The target was the decoration protein of Salmonella enterica: MANPNFSPSWPLYKDADGVNVSALPIKAIKYANDGSANAEFDGPYADQYMSAQTVAVFKTEVGGYLFRSQYGELLYMSKTAFEANYTSASGSVANAETADK

The starting antibody Fv, with its heavy chain (HC) and light chain (LC) each numbered sequentially, was: VH: EVQLQESGPSLVKPSQTLSLTCSVTGDSITSHAWSWIRKFPGNKLEYMGYILDSGDTYYHPSLKSRISITRDTSKNQYYLQLNSVTTEDTATYYCARVSPSYWGQGTSVTVSS VL: DIVLTQSPATLSVTPGDSVSLSCRASQSVNFFLHWYQQKSHESPRLLIKYATTLVSGIPSRFSGSGSGTDFTLSINSVETEDFGMYFCQQFVSALMTFGGGTKLEIK

Here is the predicted structure of the unmutated complex.
């Protein structure tokens, strides 16, 4: 059954200098009446809540990437821009805090 | 050390096709995204498009009908083809790695009859 | 399109002055903004990545600040080699765009 403390780390990506980010492409977005939303992902990852302000600022779309800065801030980048700047960090054990400036 | 170098004609007549080559050393062109950028007279820079490590391309919407970016991985080169040029295409053309950015020296192209 | 507006267009200073260059985005670009320097007859050189991270080999008198829509490049004690054009560039959208540039020139 569910382990309430289990939360797999998001997949690791890197820029050409090796700066790591943990990120997921959005599979679906489910909007609430107040303009907030949940981003849904493929795989075993929990939904990501986004406030109405976050939705409005990010202008999030299915296929865009959500990720966190090294300071824990939720960030967003369009699919094509993300894929132009980042590649999969194959062979790495995923850890959202390994990205270090 | 990553180095990029543009080559191609410096003068092209209107309605012809501009073809440029970027030669890359110190990095594999299949490991990153690679772009063409131009600087117009008056110092305005325009990101023309780029080719991803997958080989997929993105083009500036205003150029989409006449631009092509391709690559030859065996030569570690990528190419710009811009069809049906006009005098408004006169610019300095740069090849550049998208992230983090490394730029070639630039090549000046004049479109004139 | 995300429009980046740089101000001032021209900044005339004496070597030794400290300066700030502004870049303002038409919508949030978070931290996904780079700063470049371009001297006469040279290609652009990356100075600051991710709005605030100084690129290896760039003098420490350069610094970047800001996030979202309002960004600043600062140069403490301008040196003669710093004169030239400065551009900001966003990379949050598929259509990556540059600012119009700030010319830093000797007074």
């Amino acid at each position: 059954m569910a382990n309430p403390n289990f939360s797999p780390s998001w997949p690791l990506y890197k820029d050409a200098d090796g700066v790591n980010v943990s990120a997921l492409p959005i599979k679906a977005i489910k909007y609430a009446n107040d303009g907030s939303a949940n981003a849904e992902f493929d795989g075993p990852y929990a939904d990501q809540y986004m406030s109405a302000q976050t939705v409005a600022v990010f202008k999030t779309e299915v296929g865009g990437y959500l990720f966190r800065s090294q300071y824990g801030e939720l960030l967003y980048m369009s699919k094509t821009a993300f894929e132009a700047n980042y590649t999969s960090a194959s062979g790495s054990v995923a850890n959202a805090e390994t990205a270090d400036k | 050390e990553v180095q990029l170098q543009e080559s191609g004609p410096s003068l092209v007549k209107p309605s012809q096709t501009l073809s440029l080559t970027c030669s890359v050393t110190g990095d594999s062109i299949t490991s990153h995204a690679w772009s063409w950028i131009r600087k117009f007279p008056g110092n305005k820079l325009e990101y023309m498009g780029y080719i991803l490590d997958s080989g997929d391309t993105y083009y500036h919407p205003s150029l989409k009908s006449r631009i092509s970016i391709t690559r030859d991985t065996s030569k570690n080169q990528y190419y710009l083809q811009l069809n049906s040029v006009t005098t408004e295409d006169t610019a300095t053309y740069y090849c550049a790695r998208v992230s983090p950015s490394y730029w070639g020296q630039g090549t000046s192209v004049t479109v004139s009859s | 399109d995300i429009v980046l507006t740089q101000s001032p267009a021209t900044l005339s200073v004496t070597p030794g002055d400290s300066v700030s260059l502004s870049c303002r985005a038409s919508q949030s670009v978070n931290f996904f903004l780079h700063w470049y320097q371009q001297k006469s007859h040279e290609s652009p050189r990356l100075l600051i990545k991710y709005a605030t991270t100084l690129v290896s080999g760039i003098p420490s008198r350069f610094s970047g600040s800001g996030s979202g829509t309002d960004f600043t490049l600062s140069i403490n004690s301008v040196e003669t080699e710093d004169f030239g054009m400065y551009f900001c560039q966003q990379f949050v959208s598929a259509l990556m765009t540059f600012g119009g540039g700030t010319k830093l020139e000797i007074k």

Every complex described here was modelled, and every binding outcome is a prediction rather than a measurement.

## Mutant 1: LC position 96

LC M96K greatly increased predicted affinity, and the mutant replaced the starting design as the reference. Lys96, in CDR-L3, only grazed target Ala81, Ala84 and Asn85, as methionine had. Nearby, however, the backbone of LC Phe91 gained a hydrogen bond to target Asn85, suggesting an indirect benefit through the seating of the loop.

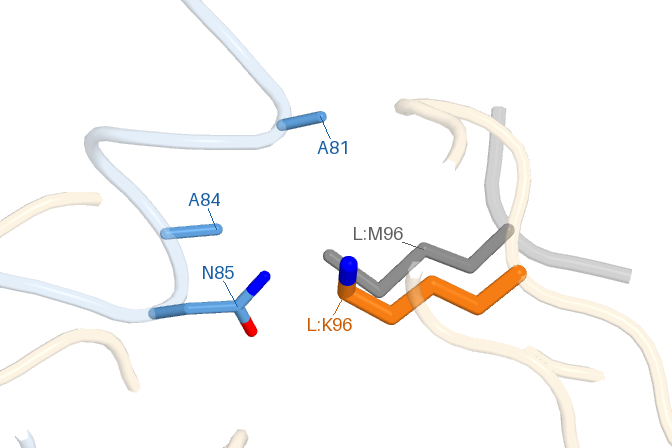
LC M96K beside target Ala81, Ala84 and Asn85, with the old side chain gray, the new one orange and target residues blue. Only one of the repeated predictions is pictured each time, with dashes for its possible hydrogen bonds; the description keeps to bonds found in a majority of the models.

## Mutant 2: HC position 32

With HC H32T, the modelled interaction got weaker. His32 in CDR-H1 had rested against target Ala16, whereas threonine merely brushed Ala16 and Ala84, probably lacking the reach of the ring. The hydrogen bond from LC Phe91 also disappeared.

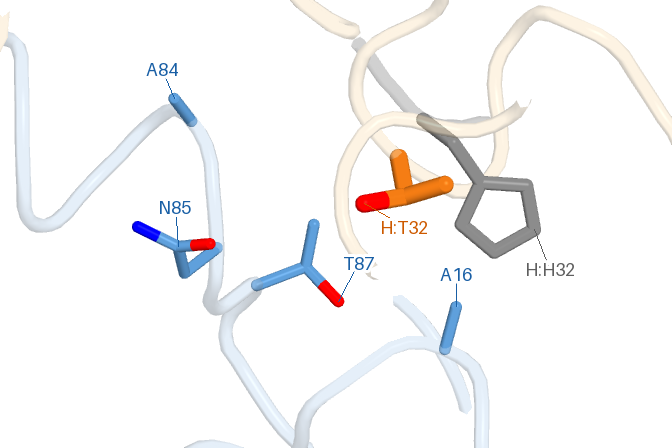
HC H32T with target Ala16, Ala84, Asn85 and Thr87.

## Mutant 3: both chains

HC L52I/Y102K with LC F32M was predicted to be very harmful. No reliable complex emerged, so new contacts could not be read. In the reference, HC Leu52 lay against target Glu83 and Ala84, HC Tyr102 skimmed Asp17, and LC Phe32 covered Phe67, Leu75 and Met77. Removing an aromatic ring from that hydrophobic patch was one plausible cause.

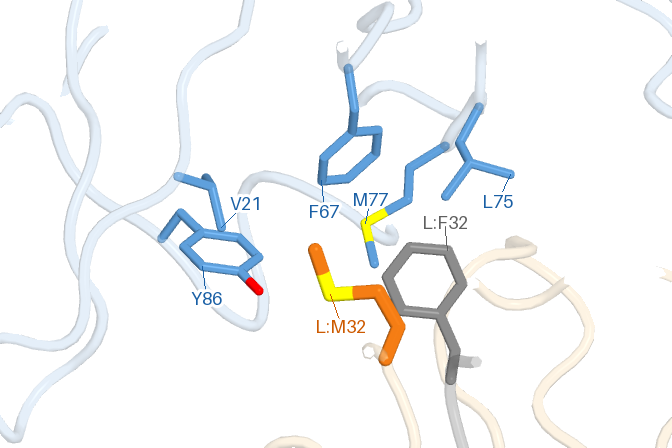
LC F32M with target Val21, Phe67, Leu75, Met77 and Tyr86.

## Mutant 4: CDR-H3, L2 and L3

Predicted affinity decreased for HC S99T with LC T53Y/V92N. HC residue 99 moved from target Asn85 to Asp15 and Ala16, and HC Ser101 gained a hydrogen bond to Asp17, while HC Pro100 left Ala16 and Asp17. LC Tyr53, like threonine, found no stable partner. LC Asn92 gave up valine's packing on target Met77 for glancing contacts, and LC Phe31 left Ser69. The losses apparently outweighed the new bond.

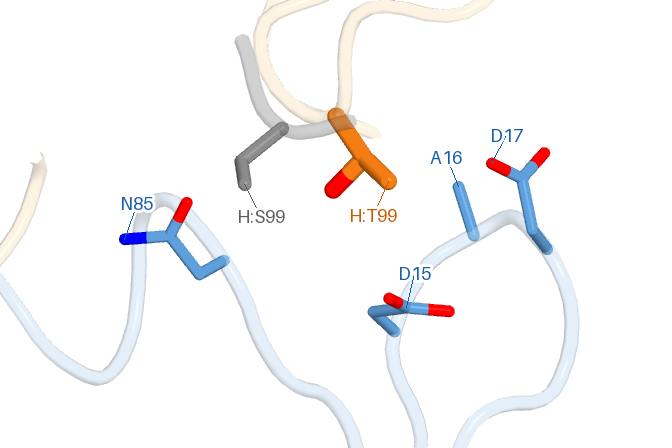
HC S99T with target Asp15, Ala16, Asp17 and Asn85.

## Mutant 5: HC position 32

HC H32N was expected to hurt. Asparagine scarcely reached target Ala16, and LC Phe31 lost contact with Ser69. As with threonine, a smaller polar group seemed a poor replacement for the flat face of histidine.

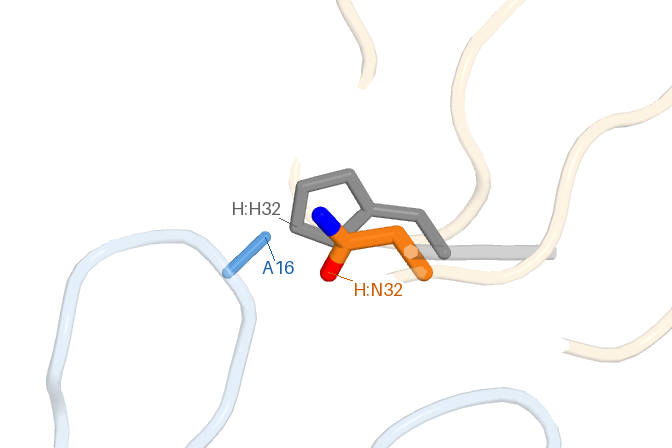
HC H32N beside target Ala16.

## Mutant 6: CDR-H3 and L3

HC P100N with LC F91Y/S93K made the modelled interaction much weaker. HC Pro100 had fitted against target Asp15, Ala16 and Asp17, but asparagine held none of them. LC Tyr91 still met Asn85, without the backbone hydrogen bond. LC Lys93 added only a faint touch on Phe58 to serine's on Ala81, and LC Phe31 came away from Ser69 and Leu75. With losses on both chains, no single cause stood out.

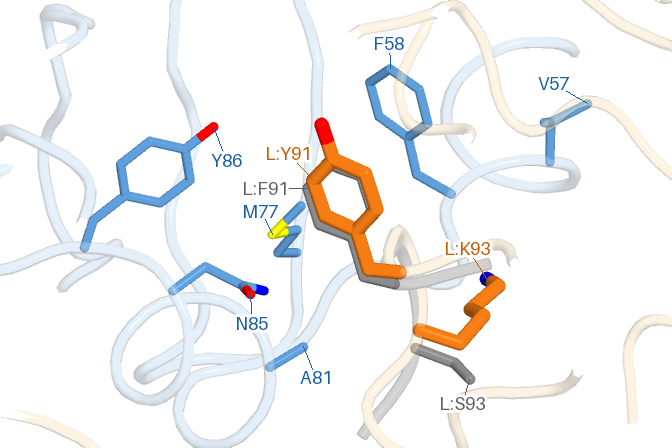
LC F91Y/S93K with target Val57, Phe58, Met77, Ala81, Asn85 and Tyr86.

## Mutant 7: CDR-H2, H3 and LC framework

Predicted affinity fell sharply with HC Y58S/S99L and LC K49R. LC Arg49 extended lysine's salt bridge with target Asp17 to Asp15 as well. But HC Ser58 lost most of tyrosine's contact with Thr80, HC Leu99 shifted from Asn85 to Asp15 and Ala16, HC Pro100 left Ala16 and Asp17, and LC Phe91 lost its hydrogen bond. Extra charge pairing apparently could not compensate.

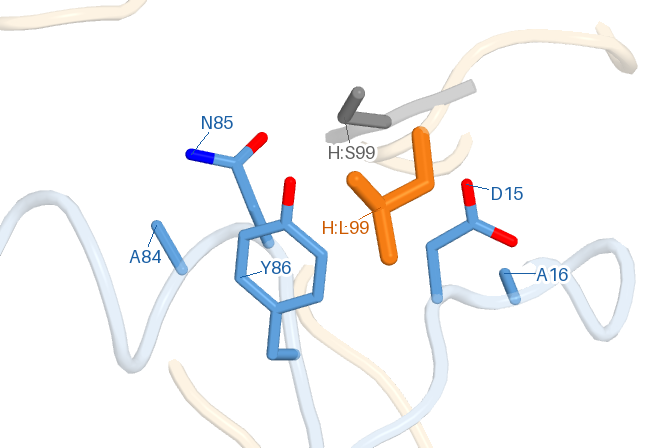
HC S99L with target Asp15, Ala16, Ala84, Asn85 and Tyr86.

## Mutant 8: CDR-H2 and L1

HC Y50F/D53E with LC F31P was predicted to be harmful. HC Phe50 preserved tyrosine's packing on target Thr80 and Ala84, and HC residue 53 remained peripheral. The clearer losses were on the other chain: LC Pro31 lacked phenylalanine's hold on Ser69 and Leu75, LC Asn30 left Leu75, and LC Phe91 lost its hydrogen bond. Proline may have distorted CDR-L1.

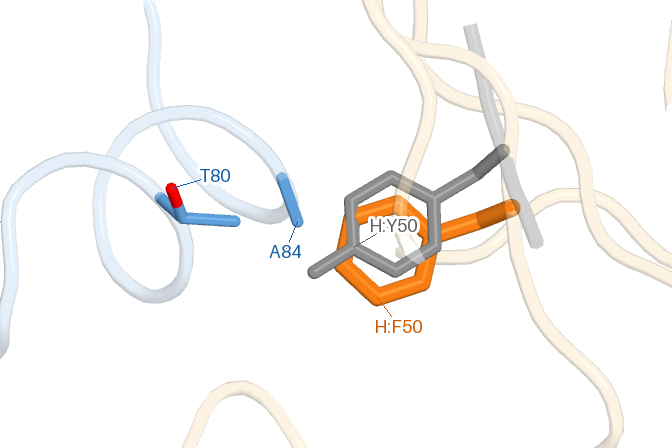
HC Y50F with target Thr80 and Ala84.

## Mutant 9: CDR-H3, L1 and L3

The modelled interaction got stronger with HC S99T and LC N30G/V92N, which became the reference. HC Thr99 traded target Asn85 for Asp15, Ala16 and Asp17, and HC Ser101 hydrogen-bonded to Asp17. LC Asn92 exchanged packing on Met77 for a hydrogen bond to the Tyr76 backbone. These gains came despite LC Gly30 loosening from Leu75, HC Pro100 leaving Ala16 and Asp17, and LC Phe91 losing its hydrogen bond.

Mutant 4 had shared S99T and V92N without forming the Tyr76 bond. Glycine may have let the neighboring loops settle differently, although it was never tested alone.

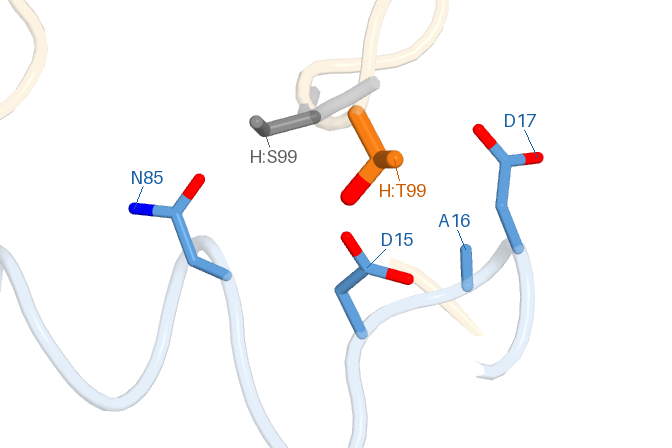
HC S99T with target Asp15, Ala16, Asp17 and Asn85.

## Mutant 10: CDR-H2, H3 and L2

HC D53N/S101Y with LC Y50M was expected to hurt badly, and its placement on the target was uncertain. HC Asp53 had been marginal, but HC Ser101 had hydrogen-bonded to target Asp17, and LC Tyr50 to Asp15 and Tyr86. Methionine is a poor hydrogen-bond partner, and tyrosine may have been too bulky at HC 101.

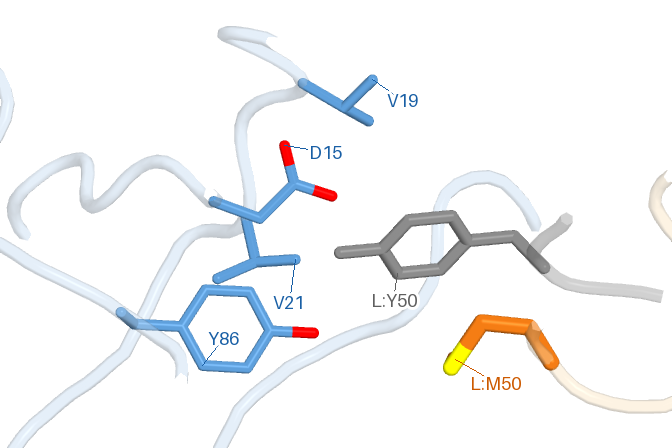
LC Y50M with target Asp15, Val19, Val21 and Tyr86.

## Mutant 11: HC position 32

HC H32N, now on the updated reference, caused a large decrease in predicted affinity. Histidine had still leaned on target Ala16, and with asparagine no dependable binding arrangement was found. The same substitution cost more here than in mutant 5, for reasons the contacts did not reveal.

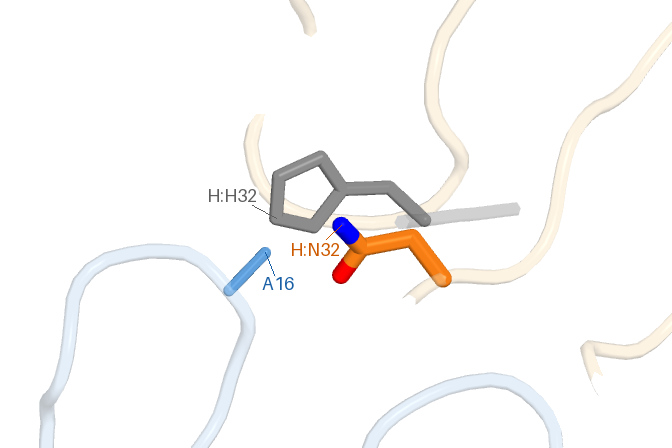
HC H32N next to target Ala16.

## Mutant 12: HC position 50

HC Y50H was predicted to be strongly harmful, leaving the complex ill-defined. Tyr50 had covered target Thr80 and Ala84, contacts that phenylalanine retained in mutant 8. This helical surface probably suited a broad hydrophobic ring better than a smaller, more polar imidazole.

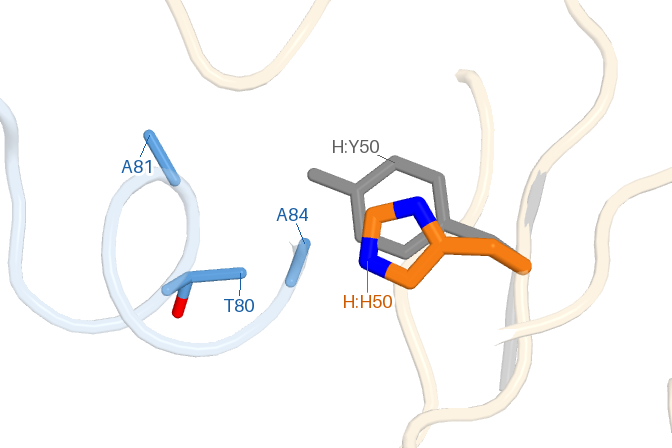
HC Y50H laid onto the reference pose, with target Thr80, Ala81 and Ala84.

## Mutant 13: CDR-H1, L2 and LC framework

The modelled interaction became far weaker with HC A33R and LC K49S/Y50L. No trustworthy pose remained to inspect. Arginine may have crowded target Ala84, where HC Ala33 had fitted. Serine could not reproduce the LC Lys49 salt bridge to Asp17, nor leucine the LC Tyr50 hydrogen bonds to Asp15 and Tyr86.

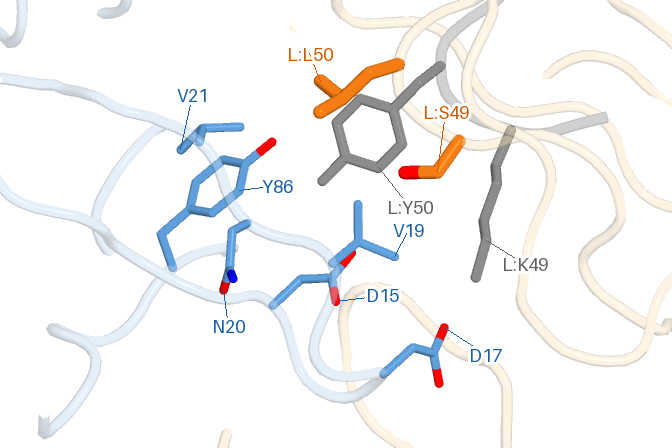
LC K49S/Y50L with target Asp15, Asp17, Val19, Asn20, Val21 and Tyr86.

## Mutant 14: CDR-L2 and L3

LC Y50H/T53Y/A94D increased predicted affinity and was carried forward as the reference. LC His50 kept the hydrogen bond to target Tyr86 but released Asp15 and Val19. LC Lys49 picked up Asp15 in a salt bridge, and LC Tyr53 reached Val19, which threonine had not. LC Asp94 retained alanine's contact with Thr80 and added hydrogen bonds to Ser78 and the Ala81 backbone, a plausible fit for a carboxylate at the start of a helix. HC Tyr58 left Thr80 and HC Thr99 left Asp17. The gain could be credited only to the combination.

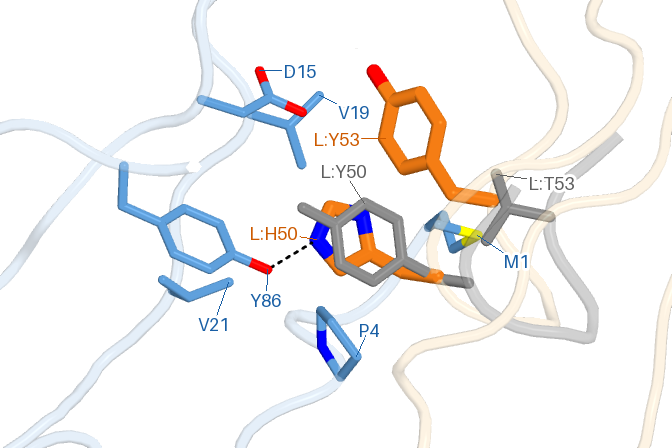
LC Y50H/T53Y with target Met1, Pro4, Asp15, Val19, Val21 and Tyr86.

## Mutant 15: LC position 91

LC F91Y was expected to hurt considerably. Tyrosine kept phenylalanine's packing on target Met77 and Asn85 and hydrogen-bonded to Tyr86, while HC Thr99 gained a bond to the Asn85 backbone. LC His50, however, lost its own bond to Tyr86. The added hydroxyl may have competed with histidine, though this hardly explained so large a drop.

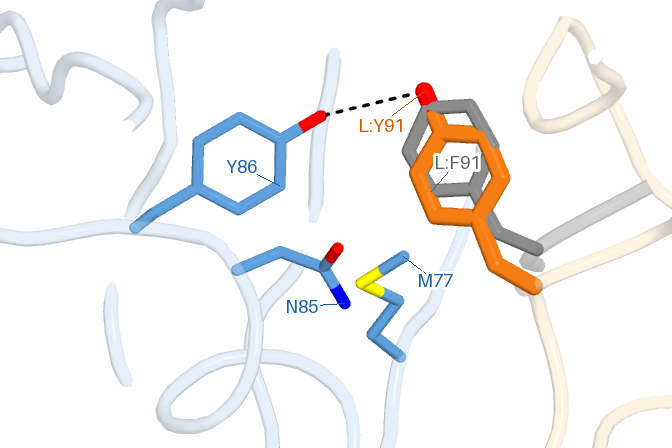
LC F91Y with target Met77, Asn85 and Tyr86.

## Mutant 16: LC position 28

LC S28V was predicted to be harmless but no improvement, so the reference stood. Valine gave up serine's hydrogen bond to target Glu73 and only brushed Phe58 and Leu75. That bond probably contributed little, as is common where water competes.

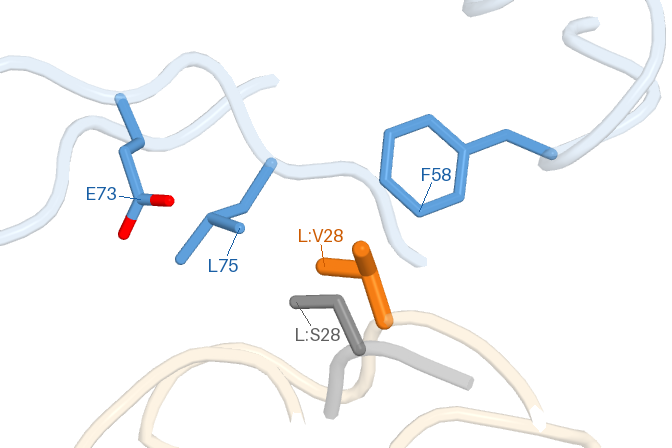
LC S28V with target Phe58, Glu73 and Leu75.

## Mutant 17: CDR-H3 and L3

Predicted affinity dropped steeply for HC T99P with LC F91I/K96S. HC Pro99 lost threonine's close fit against target Asp15 and Ala16, LC Ile91 kept Asn85 but not Met77, and LC Ser96 lacked even lysine's light contacts. LC Asp94 also lost its bond to Ala81. New packing by HC Tyr58 on Thr80 and LC Phe32 on Tyr86 apparently fell short of offsetting these losses.

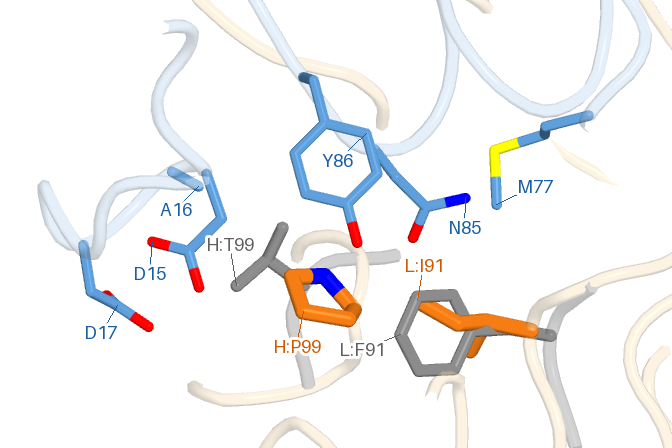
LC F91I and HC T99P with target Asp15, Ala16, Asp17, Met77, Asn85 and Tyr86.

## Mutant 18: CDR-L1, L2 and LC framework

LC F32Y/K49R/T52S greatly weakened the modelled interaction. The binder could not be placed with confidence. LC Thr52 had had no lasting contact, so the likelier causes were a hydroxyl added against target Phe67, Leu75 and Met77, or a bulkier arginine where lysine had fitted among Asp15, Asp17 and Val19.

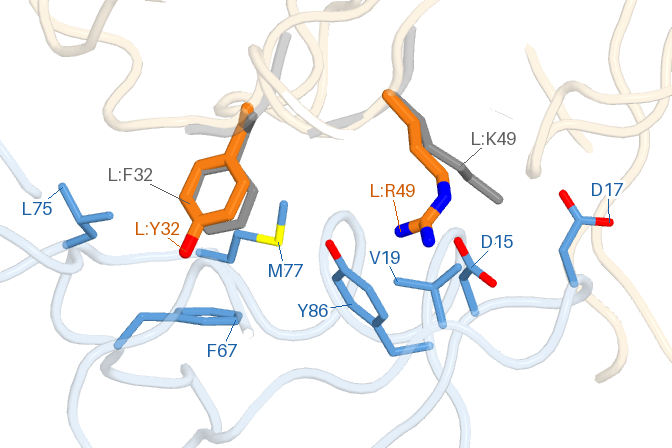
LC F32Y/K49R laid onto the reference pose, with target Asp15, Asp17, Val19, Phe67, Leu75, Met77 and Tyr86.

## The resulting design

Mutant 14 was the best overall, with a confidently modelled interface and far higher predicted affinity than the start. It carried HC S99T and LC N30G/Y50H/T53Y/V92N/A94D/M96K: VH: EVQLQESGPSLVKPSQTLSLTCSVTGDSITSHAWSWIRKFPGNKLEYMGYILDSGDTYYHPSLKSRISITRDTSKNQYYLQLNSVTTEDTATYYCARVTPSYWGQGTSVTVSS VL: DIVLTQSPATLSVTPGDSVSLSCRASQSVGFFLHWYQQKSHESPRLLIKHATYLVSGIPSRFSGSGSGTDFTLSINSVETEDFGMYFCQQFNSDLKTFGGGTKLEIK

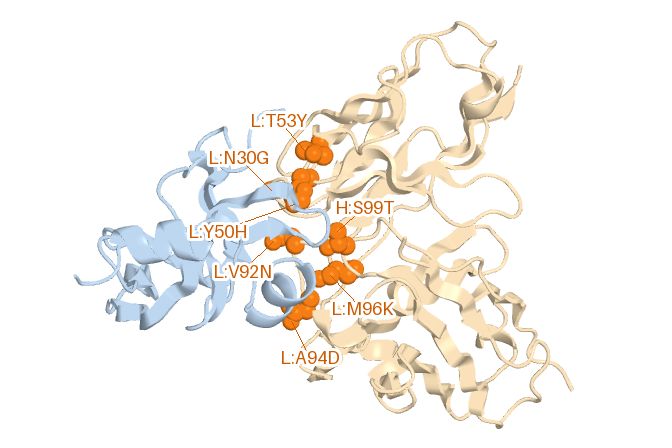
The final complex, with the target pale blue, the binder pale orange and side chains that differ from the start shown as orange spheres.

## What the target favored

At the target's acidic Asp15–Asp17 segment, the predictions favored positive charge from LC Lys49 and HC Arg97, small polar side chains at HC 99 and 101, and the HC His32 ring against Ala16. Beside it, LC His50 supplied a hydrogen bond to Tyr86 and LC Tyr53 covered Val19.

The hydrophobic patch of Phe67, Leu75 and Met77 favored phenylalanines at LC 31, 32 and 91, bordered by LC Asn92 and Asp94 bonding to the target's backbone. The helix around Ala84 suited compact HC Ala33 and hydrophobic HC Tyr50, Leu52 and Val98. Lysine at LC 96 was the only substitution predicted to help on its own, despite little direct contact.

The predictions argued most directly against threonine or asparagine at HC 32, histidine at HC 50 and tyrosine at LC 91. Combined mutants also cautioned against replacing LC Phe32 or Lys49, or putting a nonpolar residue at LC 50. An added hydrogen bond or salt bridge was not enough when neighboring contacts were lost.